Engineer: The site on this bacterial antibiotic biosynthesis monooxygenase is helical, with greasy side chains interspersed among charged and polar ones. How does a nanobody cover the first kind while satisfying the second?

Target: MLLIIAVIKMKALPEKCLELKQTPLALIEPTRNEKGCLSFDVLRDIEHENCFTLLHQWMSRESLDKYLCSDPFAVLKGTSSLLISPPQIMINTVSESLGLQCWWGRWMK

Starting nanobody: QVQLQESGGGLVQAGGSLRLSCAVSGISISRLLTYWYRQAPGKQRELVAIIFTSGDTFYADSAKGRFTISRDNTKNTVYLQMDNLKPEDTAVYYCNAVDEDEIYWGQGTQVTVSS

In silico complex, binder last:
Amino acid sequence: MLLIIAVIKMKALPEKCLELKQTPLALIEPTRNEKGCLSFDVLRDIEHENCFTLLHQWMSRESLDKYLCSDPFAVLKGTSSLLISPPQIMINTVSESLGLQCWWGRWMK
Amino acid sequence: QVQLQESGGGLVQAGGSLRLSCAVSGISISRLLTYWYRQAPGKQRELVAIIFTSGDTFYADSAKGRFTISRDNTKNTVYLQMDNLKPEDTAVYYCNAVDEDEIYWGQGTQVTVSS
């Protein structure tokens, strides 16, 4: 299974920051309920209050592609008018995923 | 403190209409993004409609053309008008809202559409 990590970075127009914050928060439940969604997190940049990052994890490229055709994603696309510039989007295929157990042994030595 | 109370659910024949209400206390709906979810038995919750603080709206594909979300700021209430109801619209309908930091959840109102 190859994990897909999608990162979407958005910078709101100053007067649209509230709506940009509210919209992804309303999408948490429906996005997490999409088939193949392993996680969906809404993150705010502490240094830049108008900057938001959506961090997604998907079981497969097929599940991500299906989400891109979904109602929750359609709502998210509608936020482009709230942004200073187009969102920065990065889709990564994970070739290796290491958990705390792999690290802990090395750390303790 | 902040409370969302749904009402207006019930039993209706296919083709009929219902109007759901979401009365909000503790905060002005003009500051909220408000949305309706529904959950049918044995199914995942699904988005139905959103009304943004701007007054703009969004509808899920299953709701387009049949449902209308609206609000009355003087009554601090959000509405979902549901027309041409179908048996597959049978679900518990939840009113939810987001302010700056918090998501508020309603308790749900049952809608049952008989064939």
């Amino acid at each position: 299974m190859l994990l897909i990590i999608a990162v979407i970075k958005m910078k709101a127009l100053p007067e649209k920051c509230l709506e940009l914050k509210q919209t992804p928060l309303a999408l948490i439940e429906p996005t997490r309920n999409e088939k193949g969604c392993l996680s969906f997190d809404v993150l705010r940049d502490i240094e830049h209050e108008n900057c938001f990052t959506l961090l997604h994890q998907w079981m497969s490229r097929e599940s991500l592609d299906k989400y891109l055709c979904s109602d929750p994603f359609a709502v998210l696309k509608g936020t482009s008018s709230l942004l200073i510039s187009p969102p920065q989007i990065m889709i990564n295929t994970v070739s290796e995923s290491l958990g705390l157990q792999c690290w802990w042994g090395r750390w303790m030595k | 403190q902040v409370q969302l109370q749904e009402s207006g659910g019930g039993l209706v024949q296919a083709g009929g209409s219902l109007r759901l209400s979401c009365a909000v206390s503790g905060i002005s709906i003009s500051r909220l993004l408000t949305y309706w979810y529904r959950q049918a038995p044995g199914k995942q919750r699904e988005l139905v409609a959103i009304i943004f603080t701007s007054g703009d709206t969004f509808y899920a594909d299953s709701a387009k053309g049949r449902f209308t979300i609206s609000r009355d700021n003087t009554k601090n209430t959000v509405y979902l008008q549901m027309d041409n109801l179908k048996p597959e619209d049978t679900a518990v309908y939840y009113c939810n809202a987001v302010d700056e930091d918090e998501i508020y959840w309603g308790q749900g109102t049952q809608v049952t559409v008989s064939s």

Analyst: All structures and outcomes here are computed, and no experiment confirms them. Numbering runs sequentially along each chain, without an antibody scheme. Each step edits the incumbent, the best nanobody so far, and is compared with it.

Engineer: Take D99N, E100D and I103W in CDR3. D99 grazes target Q22, E100 lies against L18 with a backbone hydrogen bond to K21, and I103 rests on L25.

Analyst: The variant scores far below the incumbent and has no reliable pose. Tryptophan may crowd L25, or aspartate may fall short of L18.

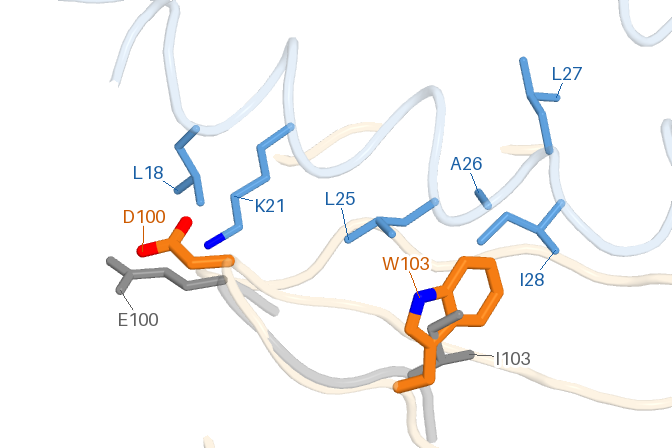
I103W and E100D near target L18, K21 and L25, with old side chains gray, new ones orange and target residues blue. In every panel, a dashed line is a polar contact in that particular model; a bond that most other predictions lack is treated as absent in the text.

Engineer: What about S54R and D101N? S54 in CDR2 skims target E19, and D101 forms a salt bridge with K21.

Analyst: It scores about level, so the incumbent stays. R54 gains a salt bridge to E19, while N101 holds K21 by a hydrogen bond. The changes may offset each other, or both may matter little.

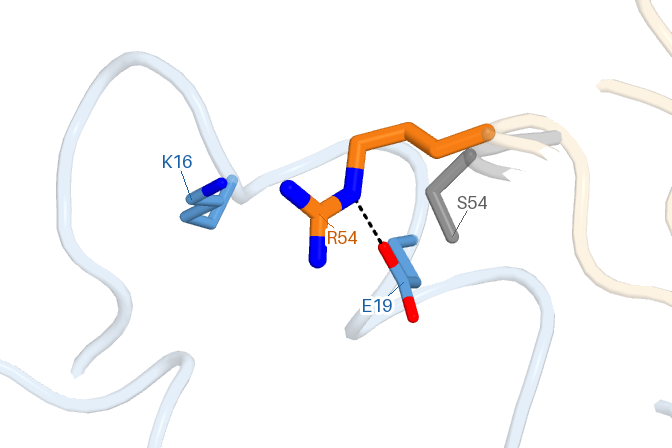
S54R beside target K16 and E19.

Engineer: And L33K with F58V? L33 in CDR1 covers target Q22, T23 and A26; F58 in CDR2 covers D71, A74 and V75.

Analyst: A much weaker binder is expected, with its placement uncertain. Lysine probably buries a charge, and valine offers less surface than a ring.

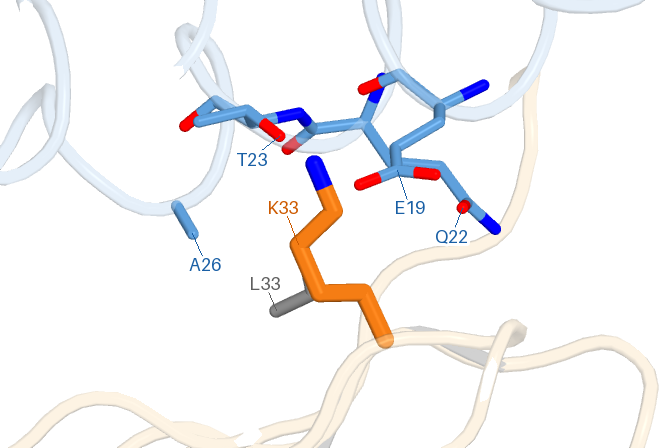
L33K among target E19, Q22, T23 and A26.

Engineer: Consider F52I and D99Y. F52 in CDR2 leans on target E19 and T23, while D99 hardly reaches Q22.

Analyst: This falls far below the incumbent, without a dependable pose. Isoleucine may be a poor substitute for a flat ring, though the bulky tyrosine could also be responsible.

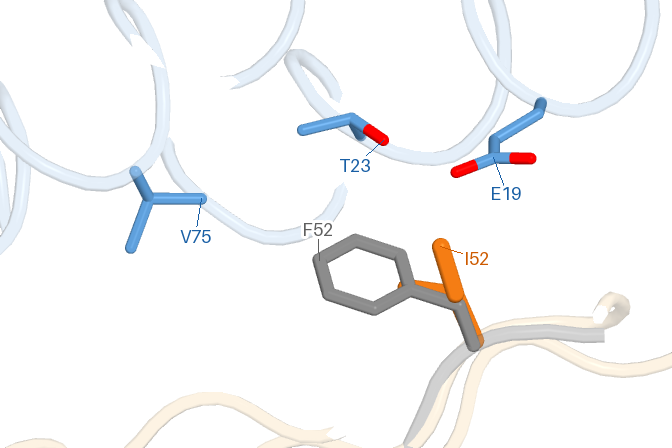
F52I near target E19, T23 and V75.

Engineer: What of T53I and F58W, both in CDR2? T53 brushes target Q22, and F58 sits on D71, A74 and V75.

Analyst: The pair scores above the incumbent and replaces it. I53 packs against L18 and E19, and W58 keeps D71 and V75. In the nanobody framework, Q44 gains a hydrogen bond to the backbone of target N33, and L47 meets target P30. Extra nonpolar burial plausibly helps, though neither edit is isolated.

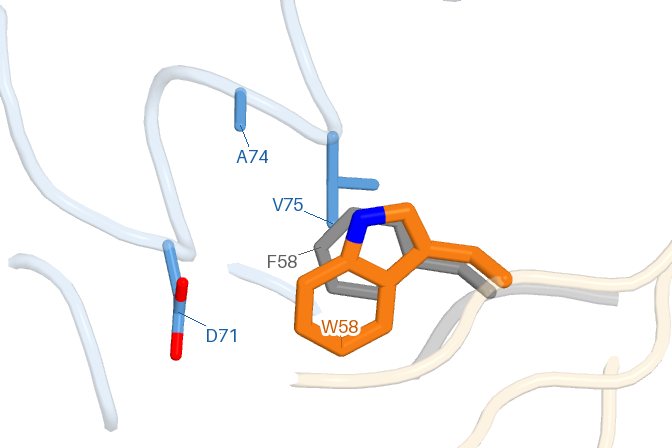
F58W against target D71, A74 and V75.

Engineer: Then F52H and I103V, where F52 contacts target E19 and T23, and I103 contacts L25?

Analyst: This is expected to be a stronger binder, and both edits carry forward. H52 packs against E19, and V103 retains L25. Nanobody S54 and Y37 now hydrogen-bond to target E19 and E29 respectively, and L47 reaches target P72. A smaller, polar ring may suit the acidic neighbor and let the interface settle.

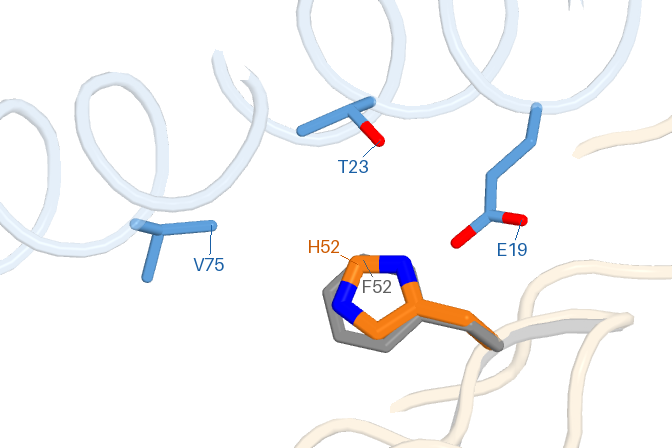
F52H near target E19, T23 and V75.

Engineer: How about I29V, D56S and E102T? I29 in CDR1 and E102 in CDR3 have no lasting target contact. D56 in CDR2 sits near target E19, a like charge.

Analyst: The trio scores above the incumbent and takes its place. S56 only brushes E19, V29 and T102 stay clear of the target, and nanobody D101 loses its salt bridge to K21. Relieved repulsion is a likely contributor, but the three edits share the credit.

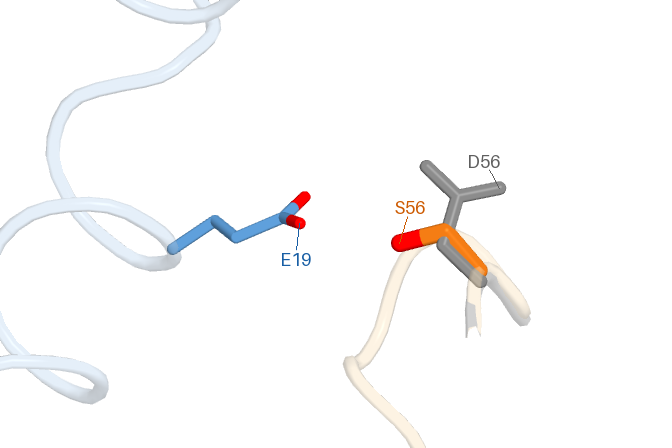
D56S beside target E19.

Engineer: Take I50K and E100I. I50 in CDR2 rests on target V75, and E100 still engages L18 and K21.

Analyst: It scores far lower, with no trustworthy pose. A charge against valine is probably costly, and branched isoleucine may not lie along L18 as glutamate does.

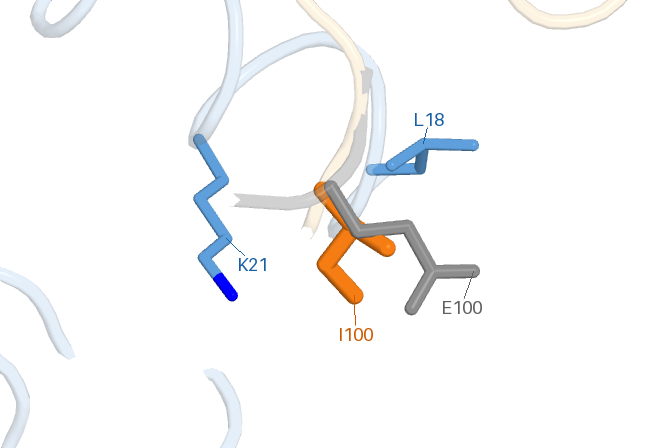
E100I near target L18 and K21.

Engineer: What about L33I and E100A? L33 spans target Q22, T23 and A26, and E100 meets L18 and K21.

Analyst: The prediction is a much weaker binder with no settled position. Isoleucine branches closer to the backbone and may fit poorly, while alanine offers L18 little surface.

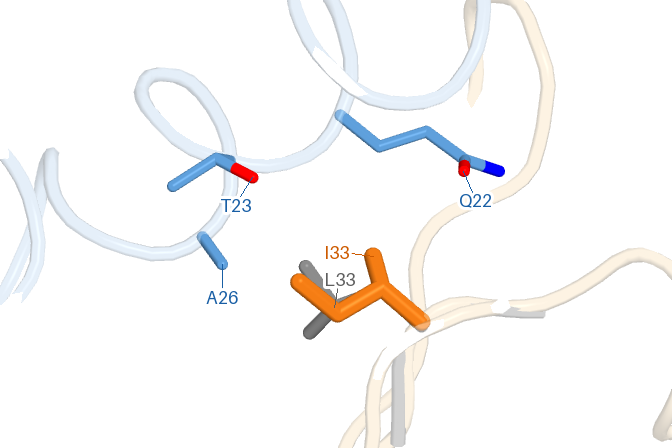
L33I against target Q22, T23 and A26.

Engineer: And I53T, W58L and V98I? I53 touches target L18 and E19, and W58 touches D71 and V75. V98 in CDR3 nestles among Q22, L25 and A26, with a backbone hydrogen bond to Q22.

Analyst: These score far below the incumbent, leaving the pose unresolved. Earlier designs dock with T53, so I suspect the lost ring at 58 or crowding at 98.

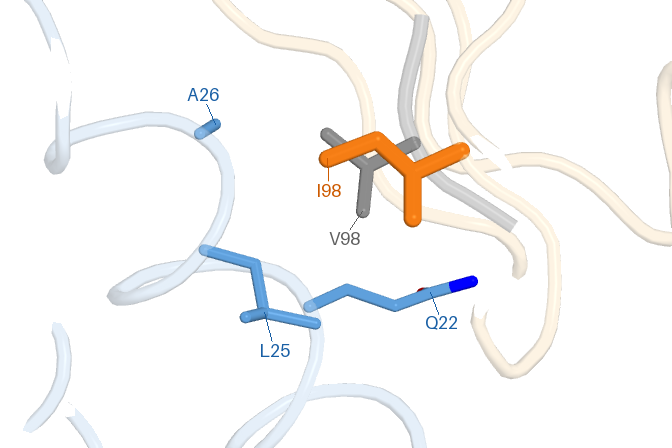
V98I among target Q22, L25 and A26.

Engineer: Consider I53N, V98N and D99Y. I53 covers target L18 and E19, and V98 covers Q22, L25 and A26. Like V98, D99 now has a backbone hydrogen bond to Q22.

Analyst: Expect a far weaker binder; no convincing pose emerges. The asparagines put polar groups against leucines, which probably costs burial, and tyrosine may disturb the loop.

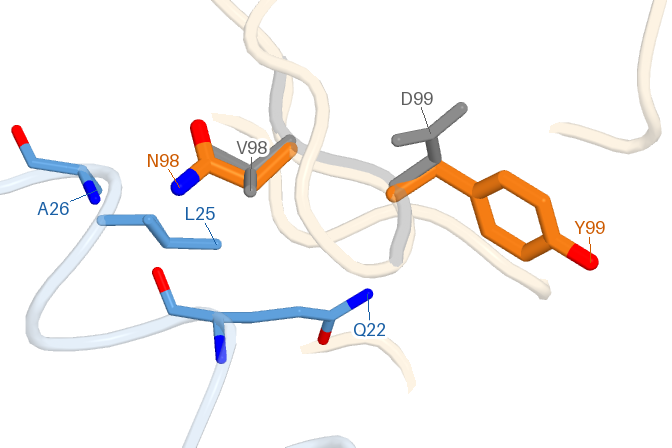
V98N and D99Y near target Q22, L25 and A26.

Engineer: What of H52L and S54P? H52 packs against target E19, and S54 hydrogen-bonds to it.

Analyst: The pair lands far below the incumbent and cannot be placed reliably. Leucine removes the ring, while proline removes the hydroxyl and restricts the backbone. Either could unsettle CDR2 around E19.

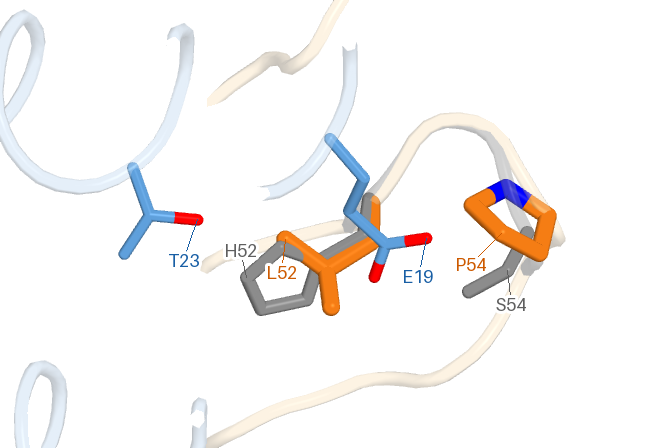
H52L and S54P near target E19 and T23.

Engineer: Then L33I, E100G and D101N? L33 lies on target Q22, T23 and A26, E100 engages L18 and K21, and D101 now only skims K21 and L25.

Analyst: Its score is far below the incumbent's, and its pose is uncertain. D101N appeared earlier without an overall loss, which points toward the branching at 33 or a loop loosened by glycine.

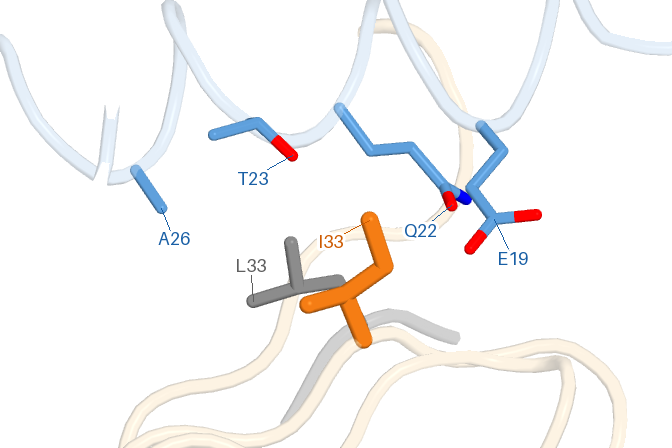
L33I near target E19, Q22, T23 and A26.

Engineer: How about W58L and E100Y? W58 covers target D71 and V75, and E100 contacts L18 and K21.

Analyst: Much weaker binding is predicted, with no firm pose. Every variant without an aromatic at 58, or without glutamate at 100, scores far lower. Shape may matter at both, but neither position changes alone.

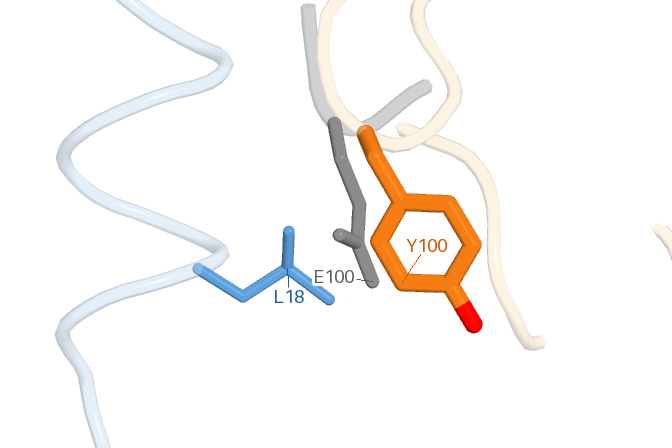
E100Y beside target L18.

Engineer: Take R31G and L32R in CDR1. R31 makes a backbone hydrogen bond to target Q22, which L32 scarcely touches.

Analyst: This scores far below the incumbent and lacks a credible pose. The contacts don't explain it, since glycine could keep a backbone bond. The loop's shape may change.

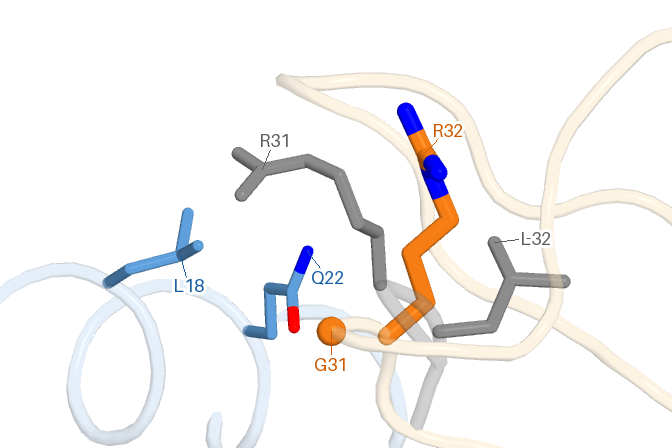
R31G and L32R near target L18 and Q22.

Engineer: And S56G with V103E? S56 grazes target E19, and V103 rests on L25.

Analyst: It is expected to be a far weaker binder, and its placement is unclear. Glutamate probably makes a poor partner for leucine, though glycine could also loosen CDR2.

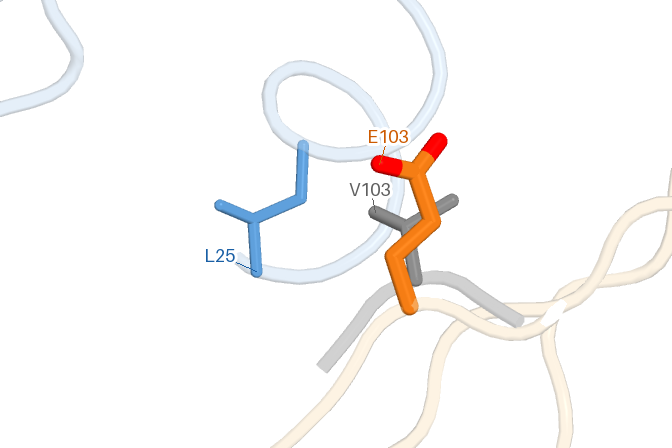
V103E beside target L25.

Engineer: Which design is best overall?

Analyst: The incumbent, carrying I29V, F52H, T53I, D56S, F58W, E102T and I103V. It scores far above the start, with a confidently predicted interface.

Final nanobody: QVQLQESGGGLVQAGGSLRLSCAVSGISVSRLLTYWYRQAPGKQRELVAIIHISGSTWYADSAKGRFTISRDNTKNTVYLQMDNLKPEDTAVYYCNAVDEDTVYWGQGTQVTVSS

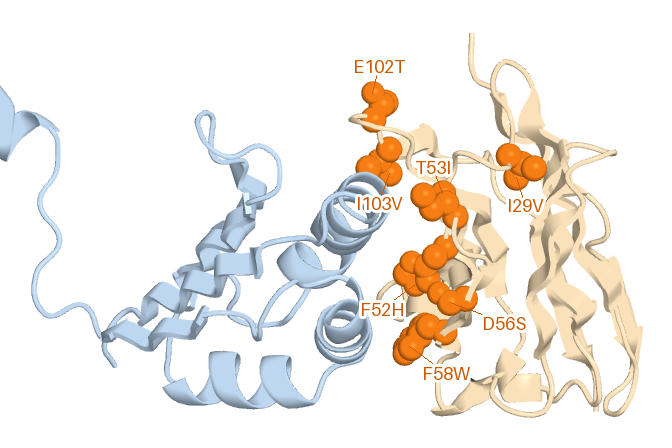
The final complex, with the target pale blue, the nanobody pale orange and side chains that differ from the start as orange spheres.

Engineer: What does this target want from a binder?

Analyst: The predictions favor compact nonpolar side chains along the target helix bearing Q22, L25 and A26, supplied by nanobody L33, V98 and V103, with Y35 also on A26. Nanobody R31, V98 and D99 make backbone hydrogen bonds to Q22, and I53 and E100 cover target L18.

Around target E19, they favor a ring at nanobody position 52, a hydrogen-bond donor at 54 and a neutral residue at 56. Target V75 takes I50 and an aromatic at 58. The framework matters too: Y37, R45 and W105 surround target E29, and L47 covers P30 and P72. The salt bridge to target K21 appears dispensable.

The predictions argue against charges at nanobody positions 33, 50 and 103, losing the rings at 52 and 58, and replacing V98 or E100. Because the edits come in groups, each of these preferences remains an inference.